# Fitting an antibody to a charged, helical face of a nuclease

How does an antibody grip a surface that mixes opposite charges with only a little hydrophobic area? This site on a nuclease from Siphonobacter is mostly helical, with glutamate, lysine and arginine lying among polar and small nonpolar side chains. Covering such groups costs them their water, so a binder must offer something in return.

The target, possibly one domain of the protein: MAARLASNLLIENLKQEVNGLLYTSESDAPFEVNALPEWQEETPPEAEALRTLLGLEADVPVKIQKIESFFRPLLKTYDWFGEEENQTVERYQQLKSFVATQLTKPQVYRVGEVEIDIYIVGQSVDGPWVSLKTKATETE

The starting antibody Fv: VH: QVQLVQSGAEVKKPGASVKVSCKASGYTFTNYSIVWVRQAPGQGLEWMGDLYPKSGNTFYSENFKGRVTMTRDTSTSTVYMELSSLRSEDTAVYYCARNDLLIDGFSHWGQGTLVTVSS VL: DIQMTQSPSSLSASVGDRVTITCQASQDIDDAVSWYQQKPGKAPKLLIYYADELEDGVPSRFSGSGSGQDYTLTISSLQPEDFATYYCLQYLIQSATFGQGTKLEIK

A model of the two together, with the target as the first chain:
């Protein structure tokens, strides 16, 4: 059984997995990787705890999403895809695999409306929590 | 063409161990996880765990944790499942399957390996 | 851990019938369900993934629907080759659970 990465190596490797990768919605945004040292529980934060952790106003919407649902549209291919688009799908497949094997209790948070901050939060094997953040623009 | 070819049937005594192999071909081995699923005679399907070949990381069903070990050899594109401390209840057909991470579904299956545990 | 309750456990039907099989998850699984067909002595075959997406090569008479905790496999006009056992599966990262199965028999 291969060992999971401790938090310092995990963050370094996660940054490499997302380097140059853009999350595409109505806008394009890069990913940011951060430690979450203020969260020291053994379960992912509930919405209210996340608001406190991020210093958000009480009226900011926070929606919890499954990891699989976050990745589903990013992994879809279309007939018009060329090499660049297919390479991006492969990058997302690798990122999903990394999250699935290196983080425990991973969870996605969608913060706000129209201009949405998206956080993927999970626990490293040695205890610290990490976040992977990007942004989406979604109009109705 | 994607293929998963498993090792042959086994007969074991209670208390022994069994190691089943699953050789993959026709795709990039490290891009897909491999799951193990068993089916006792006349019964339903039971997920045992999965292995991610790139990292070697595994996740086991609580029903088998402590008795199951999954490993891989990337040079031969082969996954192994070892079940220890066998009991008569472990008599089953053992399948490997490819989990397609693009669809979160078990898209291709091995032919199955019958393991019979009898005294 | 998530429980998947599949019903009915067995079903008798005639060629041409519309057949419906259901699965209920113990919690919201956000369409993370797939459906499998298994014939005696054979490995299972994937039919539907992500609740309603048809796998390549699967006849269009098979369809999936549902959301949240409740999911359905439908066969719109049963054919002789459709008599088999059907399973739902929830797969969320790091865990998976099959339903108990539904044996579909000729009436």
């Amino acid at each position: 059984m291969a060992a999971r990465l401790a938090s310092n190596l995990l963050i370094e490797n996660l940054k490499q997995e997302v380097n140059g990768l853009l999350y595409t919605s109505e806008s394009d945004a890069p990913f940011e990787v951060n430690a979450l040292p203020e969260w020291q529980e053994e379960t992912p934060p509930e919405a209210e705890a996340l608001r406190t952790l991020l210093g958000l106003e009480a009226d900011v919407p926070v929606k919890i999403q499954k990891i699989e649902s976050f990745f589903r549209p990013l992994l879809k291919t279309y007939d018009w895809f060329g090499e660049e688009e297919n390479q991006t799908v492969e990058r997302y497949q690798q990122l999903k695999s990394f999250v699935a094997t290196q983080l425990t209790k991973p969870q996605v948070y969608r913060v706000g409306e129209v201009e949405i901050d998206i956080y993927i939060v999970g626990q490293s094997v040695d205890g610290p929590w990490v976040s992977l953040k990007t942004k989406a623009t979604e109009t109705e | 063409q994607v293929q998963l070819v498993q090792s042959g049937a086994e007969v074991k005594k209670p208390g022994a161990s069994v190691k089943v192999s699953c050789k993959a071909s026709g795709y990039t081995f490290t891009n897909y996880s491999i799951v193990w699923v068993r089916q006792a005679p006349g019964q339903g399907l039971e997920w045992m765990g999965d292995l991610y070949p790139k990292s070697g990381n595994t996740f086991y069903s609580e029903n088998f944790k402590g008795r199951v070990t999954m490993t891989r050899d990337t040079s031969t594109s082969t996954v192994y499942m070892e079940l220890s401390s066998l009991r008569s209840e472990d008599t089953a057909v053992y399948y490997c399957a490819r989990n397609d991470l693009l669809i979160d579904g078990f898209s291709h299956w091995g032919q199955g390996t019958l393991v019979t545990v009898s005294s | 851990d998530i429980q998947m309750t599949q019903s009915p456990s067995s079903l008798s039907a005639s060629v041409g019938d519309r057949v419906t099989i259901t699965c209920q998850a113990s919690q919201d699984i956000d369409d993370a369900v797939s459906w499998y067909q298994q014939k005696p002595g054979k490995a299972p075959k994937l039919l539907i993934y992500y609740a309603d997406e048809l796998e390549d090569g699967v006849p269009s008479r098979f369809s999936g629907s549902g959301s949240g905790q409740d999911y359905t496999l439908t066969i719109s006009s049963l054919q002789p080759e459709d008599f088999a056992t059907y399973y739902c599966l929830q797969y969320l990262i790091q865990s998976a659970t099959f339903g108990q199965g539904t044996k579909l028999e000729i009436k």

Nothing here has been made or measured; all structures and binding effects are computed. Numbering runs sequentially along each chain, and antibody residues are marked VH or VL. Each mutant is compared with the baseline, the best design so far.

## The loops facing Glu68 and Thr101

Take VH N31T/L102H/D104W. In CDR-H1, VH Asn31 grazes target Gln93. In CDR-H3, VH Leu102 rests on target Leu75 and Gln93, while VH Asp104 lies against target Glu68 and forms a salt bridge with Lys96. Should this mutant be considered a gain of binding?

Prediction: No, it loses heavily.

No reliable pose emerges. Trading a charge partner for a bulky indole is a plausible cause, but the three mutations cannot be separated.

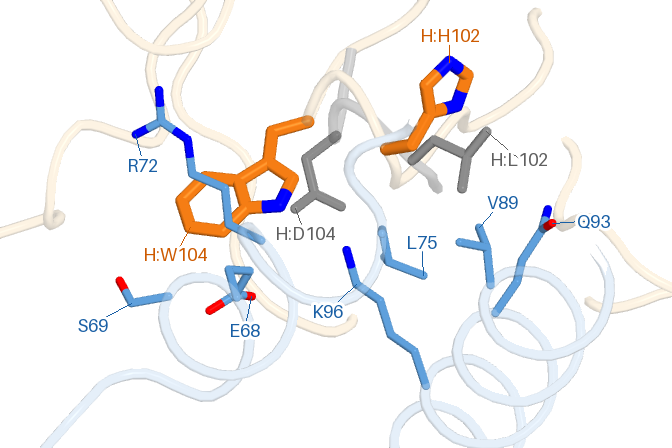
VH D104W and L102H are laid onto the baseline pose near target Glu68, Leu75, Gln93 and Lys96, with old side chains gray, new ones orange and target residues blue. Each close-up shows one of several predicted models, with close polar atoms joined by dashes; the description keeps to bonds found in a majority of the models.

In CDR-L3, VL Leu92 leans on target Glu68. Does binding get better or worse with VL L92W?

Prediction: Much worse, most likely.

The model cannot place this antibody with confidence. Tryptophan may be too large for the space beside Glu68.

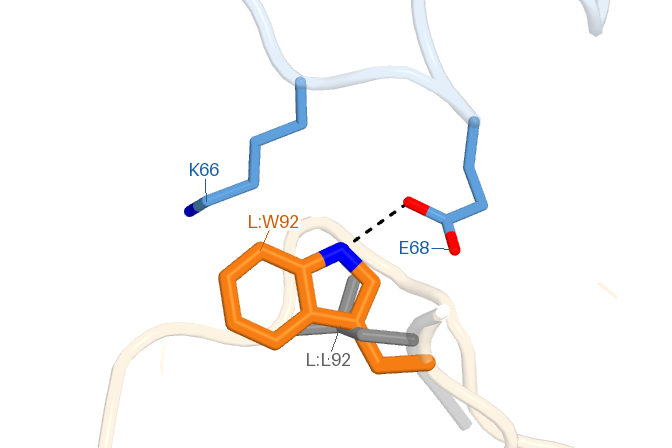
VL L92W is shown with target Lys66 and Glu68.

Next door, VL Ile93 touches target Ile67, Glu68, Lys96 and Ala100, and makes a backbone hydrogen bond to Glu68. Gain, loss or no change from VL I93F?

Prediction: A large loss.

Again the pose is uncertain. Phenylalanine is hydrophobic too, so shape is the likelier problem: a rigid ring may not fit where a branched chain nestles.

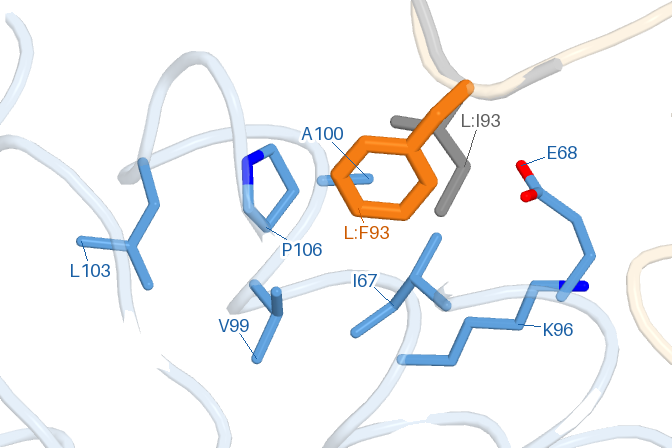
VL I93F is shown among target Ile67, Glu68, Lys96 and Ala100.

Now combine VH K54S/N57Y with VL L92Y. In CDR-H2, VH Lys54 has no lasting contact, while VH Asn57 sits against target Thr101 and hydrogen-bonds to its backbone. VL Leu92 touches target Glu68. Should we expect the binder to improve?

Prediction: No, expect a steep decline.

No dependable complex results. Either tyrosine could crowd the interface, but this mutant alone cannot assign blame.

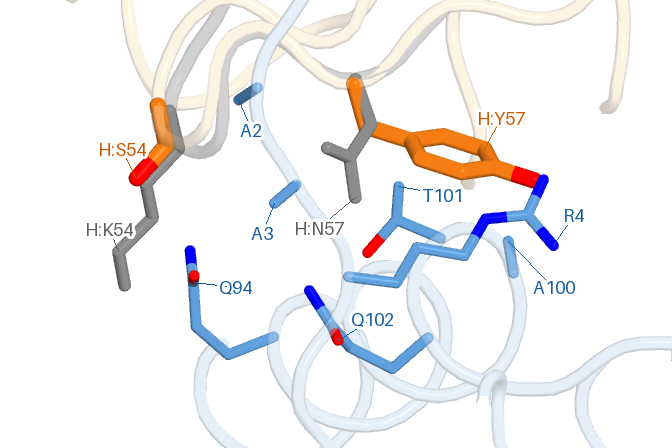
VH N57Y and K54S are laid onto the baseline pose near target Ala2, Arg4, Thr101 and Gln102.

## Around Gln93, Glu68 and Arg72

VH N31S shortens the side chain that brushes target Gln93. Does it count as a gain of binding?

Prediction: No, it is about neutral.

Serine brushes Gln93 too, so there is probably little at stake. The baseline keeps asparagine.

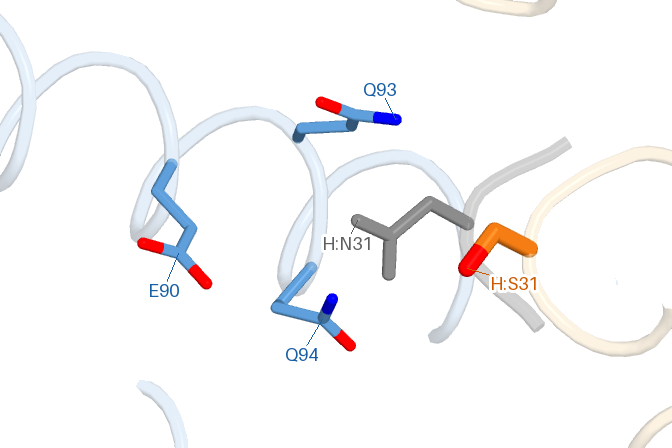
VH N31S is shown with target Glu90, Gln93 and Gln94.

Consider VL L92Y alone, replacing the leucine against target Glu68. Is binding better or worse?

Prediction: Far worse, most likely.

The pose is unreliable, so this mutation could by itself account for the triple mutant's decline. Both aromatics tried here fare badly, suggesting limited room.

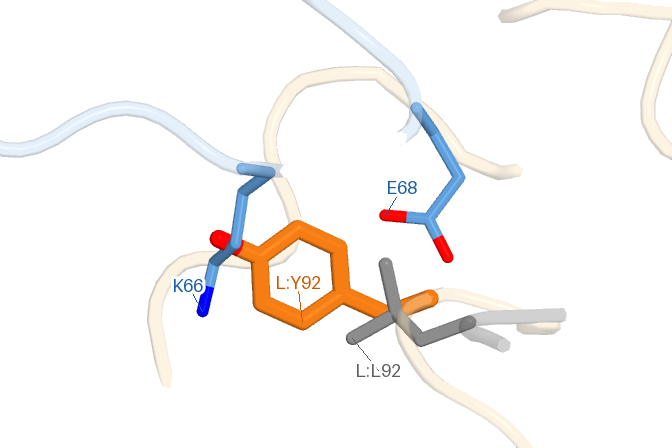
VL L92Y is laid onto the baseline pose beside target Lys66 and Glu68.

In CDR-L2, VL Tyr50 lies against target Arg72. Gain, loss or no change from VL Y50Q?

Prediction: Gain.

Glutamine still rests on Arg72. That arginine loses its salt bridge with VL Asp31 and gains a backbone hydrogen bond with VL Asp30. A slimmer, flexible neighbor may let it settle differently, though this exchange does not clearly explain the benefit. Y50Q enters the baseline.

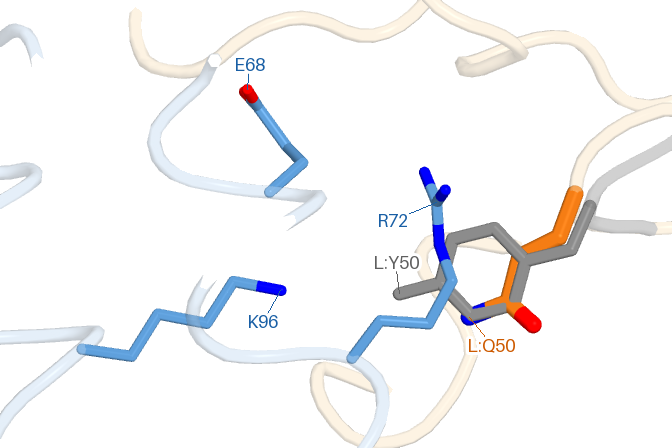
VL Y50Q is shown with target Glu68, Arg72 and Lys96.

In this baseline, VH Asn31 lightly touches target Glu90, Gln93 and Gln94. If we introduce VH N31S now, should we expect improvement?

Prediction: No, expect no meaningful change.

Serine keeps only the glancing contact with Gln93, suggesting the others contribute little. Asparagine stays.

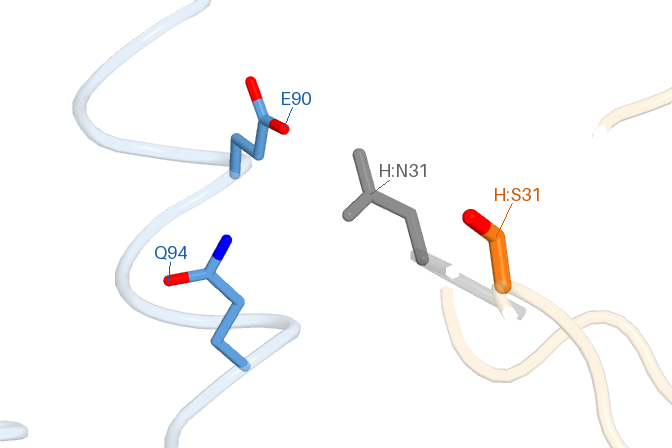
VH N31S is shown beside target Glu90 and Gln94.

## The patch from Leu75 to Ala100

VH Leu102 covers target Leu75 and Gln93. Should VH L102R be considered a gain-of-binding mutation?

Prediction: Yes, it gains binding.

Arginine touches the same pair, so the contacts alone do not explain the gain. Its methylenes can plausibly cover Leu75 while its charged tip suits the polar surroundings. L102R is carried forward.

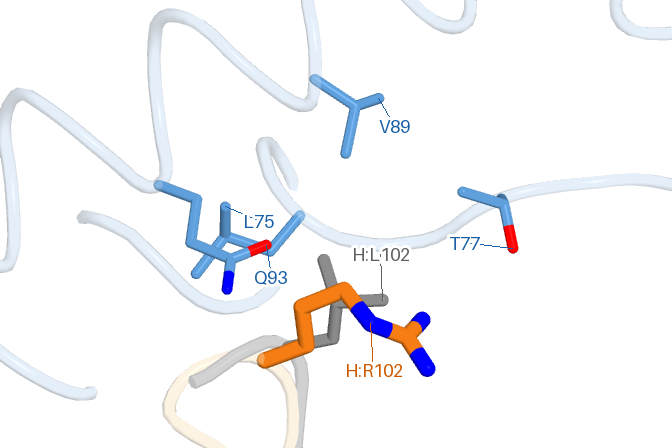
VH L102R is shown with target Leu75, Thr77, Val89 and Gln93.

VH Asn31 now makes a backbone hydrogen bond to target Gln93. In this setting, is the VH N31S mutant expected to bind more tightly or more weakly?

Prediction: Most likely neither.

Serine makes the same bond, which probably depends little on side-chain identity. The baseline stands.

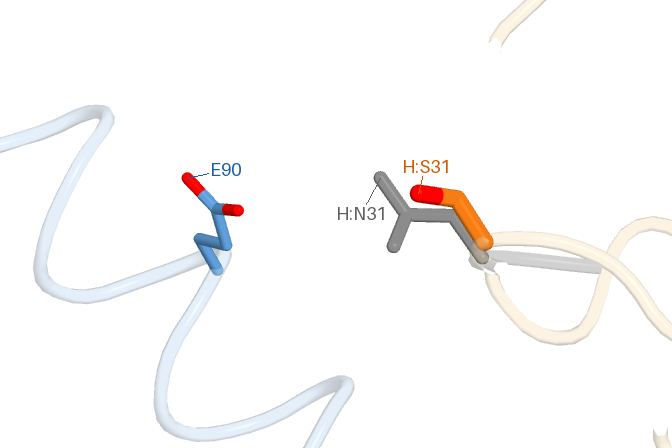
VH N31S is shown near target Glu90.

Now pair VH L101P with VL Q50Y/Q94N. In CDR-H3, VH Leu101 touches target Ser97 and makes a backbone hydrogen bond to Lys96. VL Gln50 rests on target Arg72, and VL Gln94, in CDR-L3, hydrogen-bonds to the backbones of target Ala100 and Leu103. Gain, loss or no change?

Prediction: Gain.

VH Pro101 keeps the Lys96 bond and leans on Gln93 instead of Ser97. The restored VL Tyr50 sits against Arg72, and VL Asn94 bonds only to Ala100.

Elsewhere, VH Asn31 gains a hydrogen bond to target Glu90, and VH Asn57 exchanges its bond to the Thr101 backbone for bonds to Gln102 and the Ala2 backbone. VH Phe59 loses touch with target Ala100, and VL Ile93 with Lys96. Proline may stiffen the loop in a useful shape, but no single mutation can be credited. All three enter the baseline.

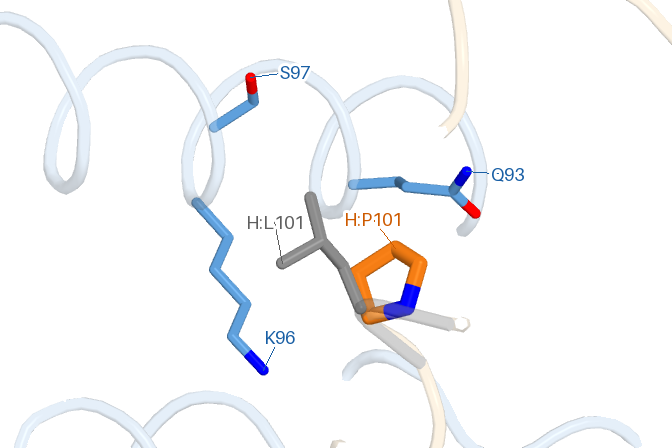
VH L101P is shown with target Gln93, Lys96 and Ser97.

## Positions in CDR-H2, CDR-L2 and CDR-H3

VH Phe59, in CDR-H2, lies against target Arg4, in a loop, and Thr101, in a helix. If we introduce VH F59D, should the binder improve?

Prediction: No, expect a decline.

Aspartate holds no steady contact, even with arginine nearby, and VL Asn94 loses its bond to target Ala100. The ring apparently supplies a broad surface that a short carboxylate cannot replace. Phenylalanine stays.

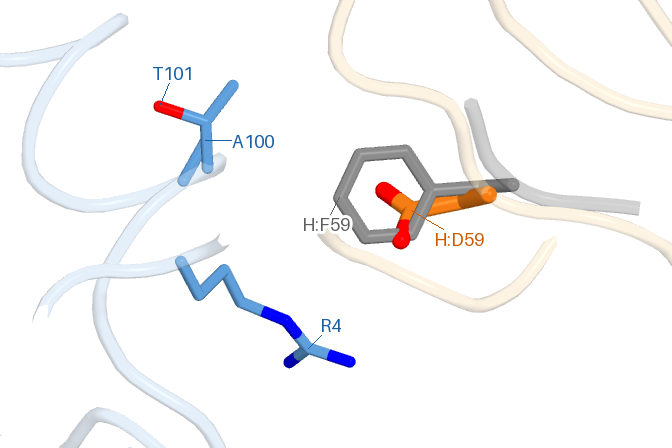
VH F59D is shown with target Arg4, Ala100 and Thr101.

VL Asp52, in CDR-L2, forms a salt bridge with target Arg72 in the starting design but has no lasting contact in this baseline. Is VL D52S a gain-of-binding mutation?

Prediction: No, binding is about the same.

Serine makes no stable contact either, so the charge seems dispensable here. The mutation is not kept.

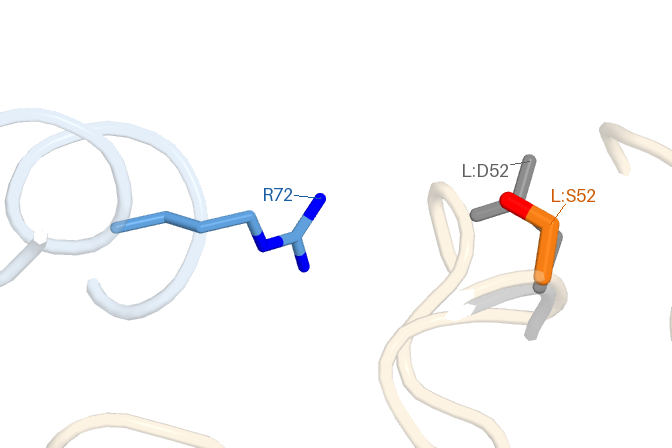
VL D52S is shown near target Arg72.

VH Ser107, in CDR-H3, has no persistent contact with the target. Better or worse binding with VH S107D?

Prediction: Most likely neither.

Aspartate also finds no partner, probably because the target is out of reach. The baseline is unchanged.

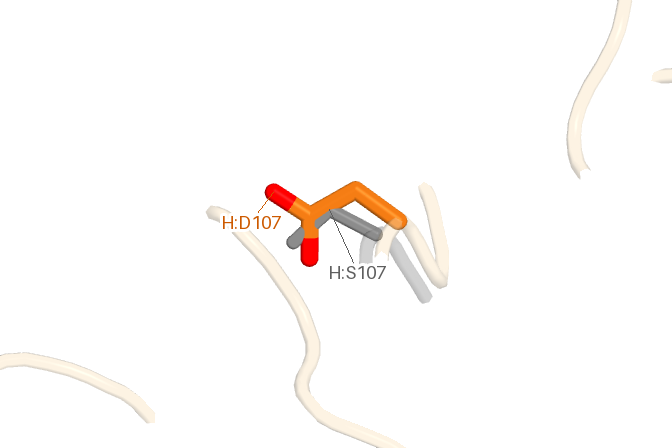
VH S107D is shown, with no target residue close enough to draw.

## The whole interface

The best design carries VH L101P/L102R and VL Q94N, with VL position 50 back at tyrosine. It is predicted to bind far better than the start, with a confidently modelled interface.

Its sequence: VH: QVQLVQSGAEVKKPGASVKVSCKASGYTFTNYSIVWVRQAPGQGLEWMGDLYPKSGNTFYSENFKGRVTMTRDTSTSTVYMELSSLRSEDTAVYYCARNDPRIDGFSHWGQGTLVTVSS VL: DIQMTQSPSSLSASVGDRVTITCQASQDIDDAVSWYQQKPGKAPKLLIYYADELEDGVPSRFSGSGSGQDYTLTISSLQPEDFATYYCLQYLINSATFGQGTKLEIK

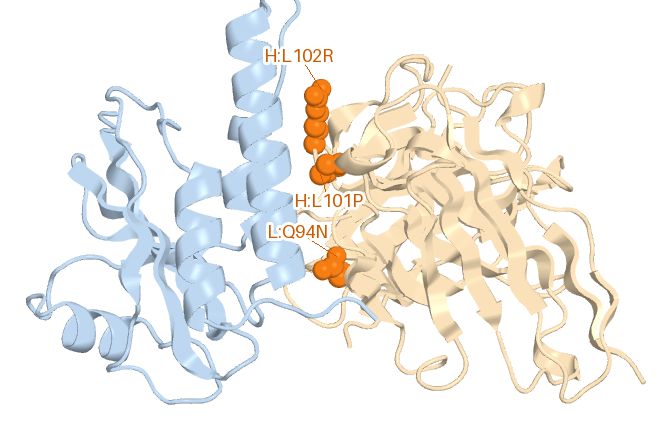
The final complex shows the target in pale blue, the antibody in pale orange and side chains that differ from the start as orange spheres.

What does this target want? The predictions favor compact aliphatic side chains at VL Leu92 and Ile93, covering target Lys66, Ile67 and Glu68. In CDR-H3 they favor VH Arg102, which touches target Leu75 and, in the final model, hydrogen-bonds to Gln93. Beside it, the best design keeps VH Asp104 paired with target Lys96 and uses VH Pro101, although neither is tested alone.

Aromatic surface appears useful at VH Phe59 and Tyr52, around target Arg4, Ala100 and Thr101. Small hydrogen-bonding side chains at VH Asn31, VH Asn57, VL Asp30 and VL Asn94 complete the modelled interface. Against target Arg72, VL position 50 accepts glutamine or tyrosine, with glutamine ahead in the only direct comparison.

The predictions argue against aromatic rings at VL 92 and 93, and against replacing VH Phe59 with a short acid. They offer little reason to alter side chains that barely reach the target.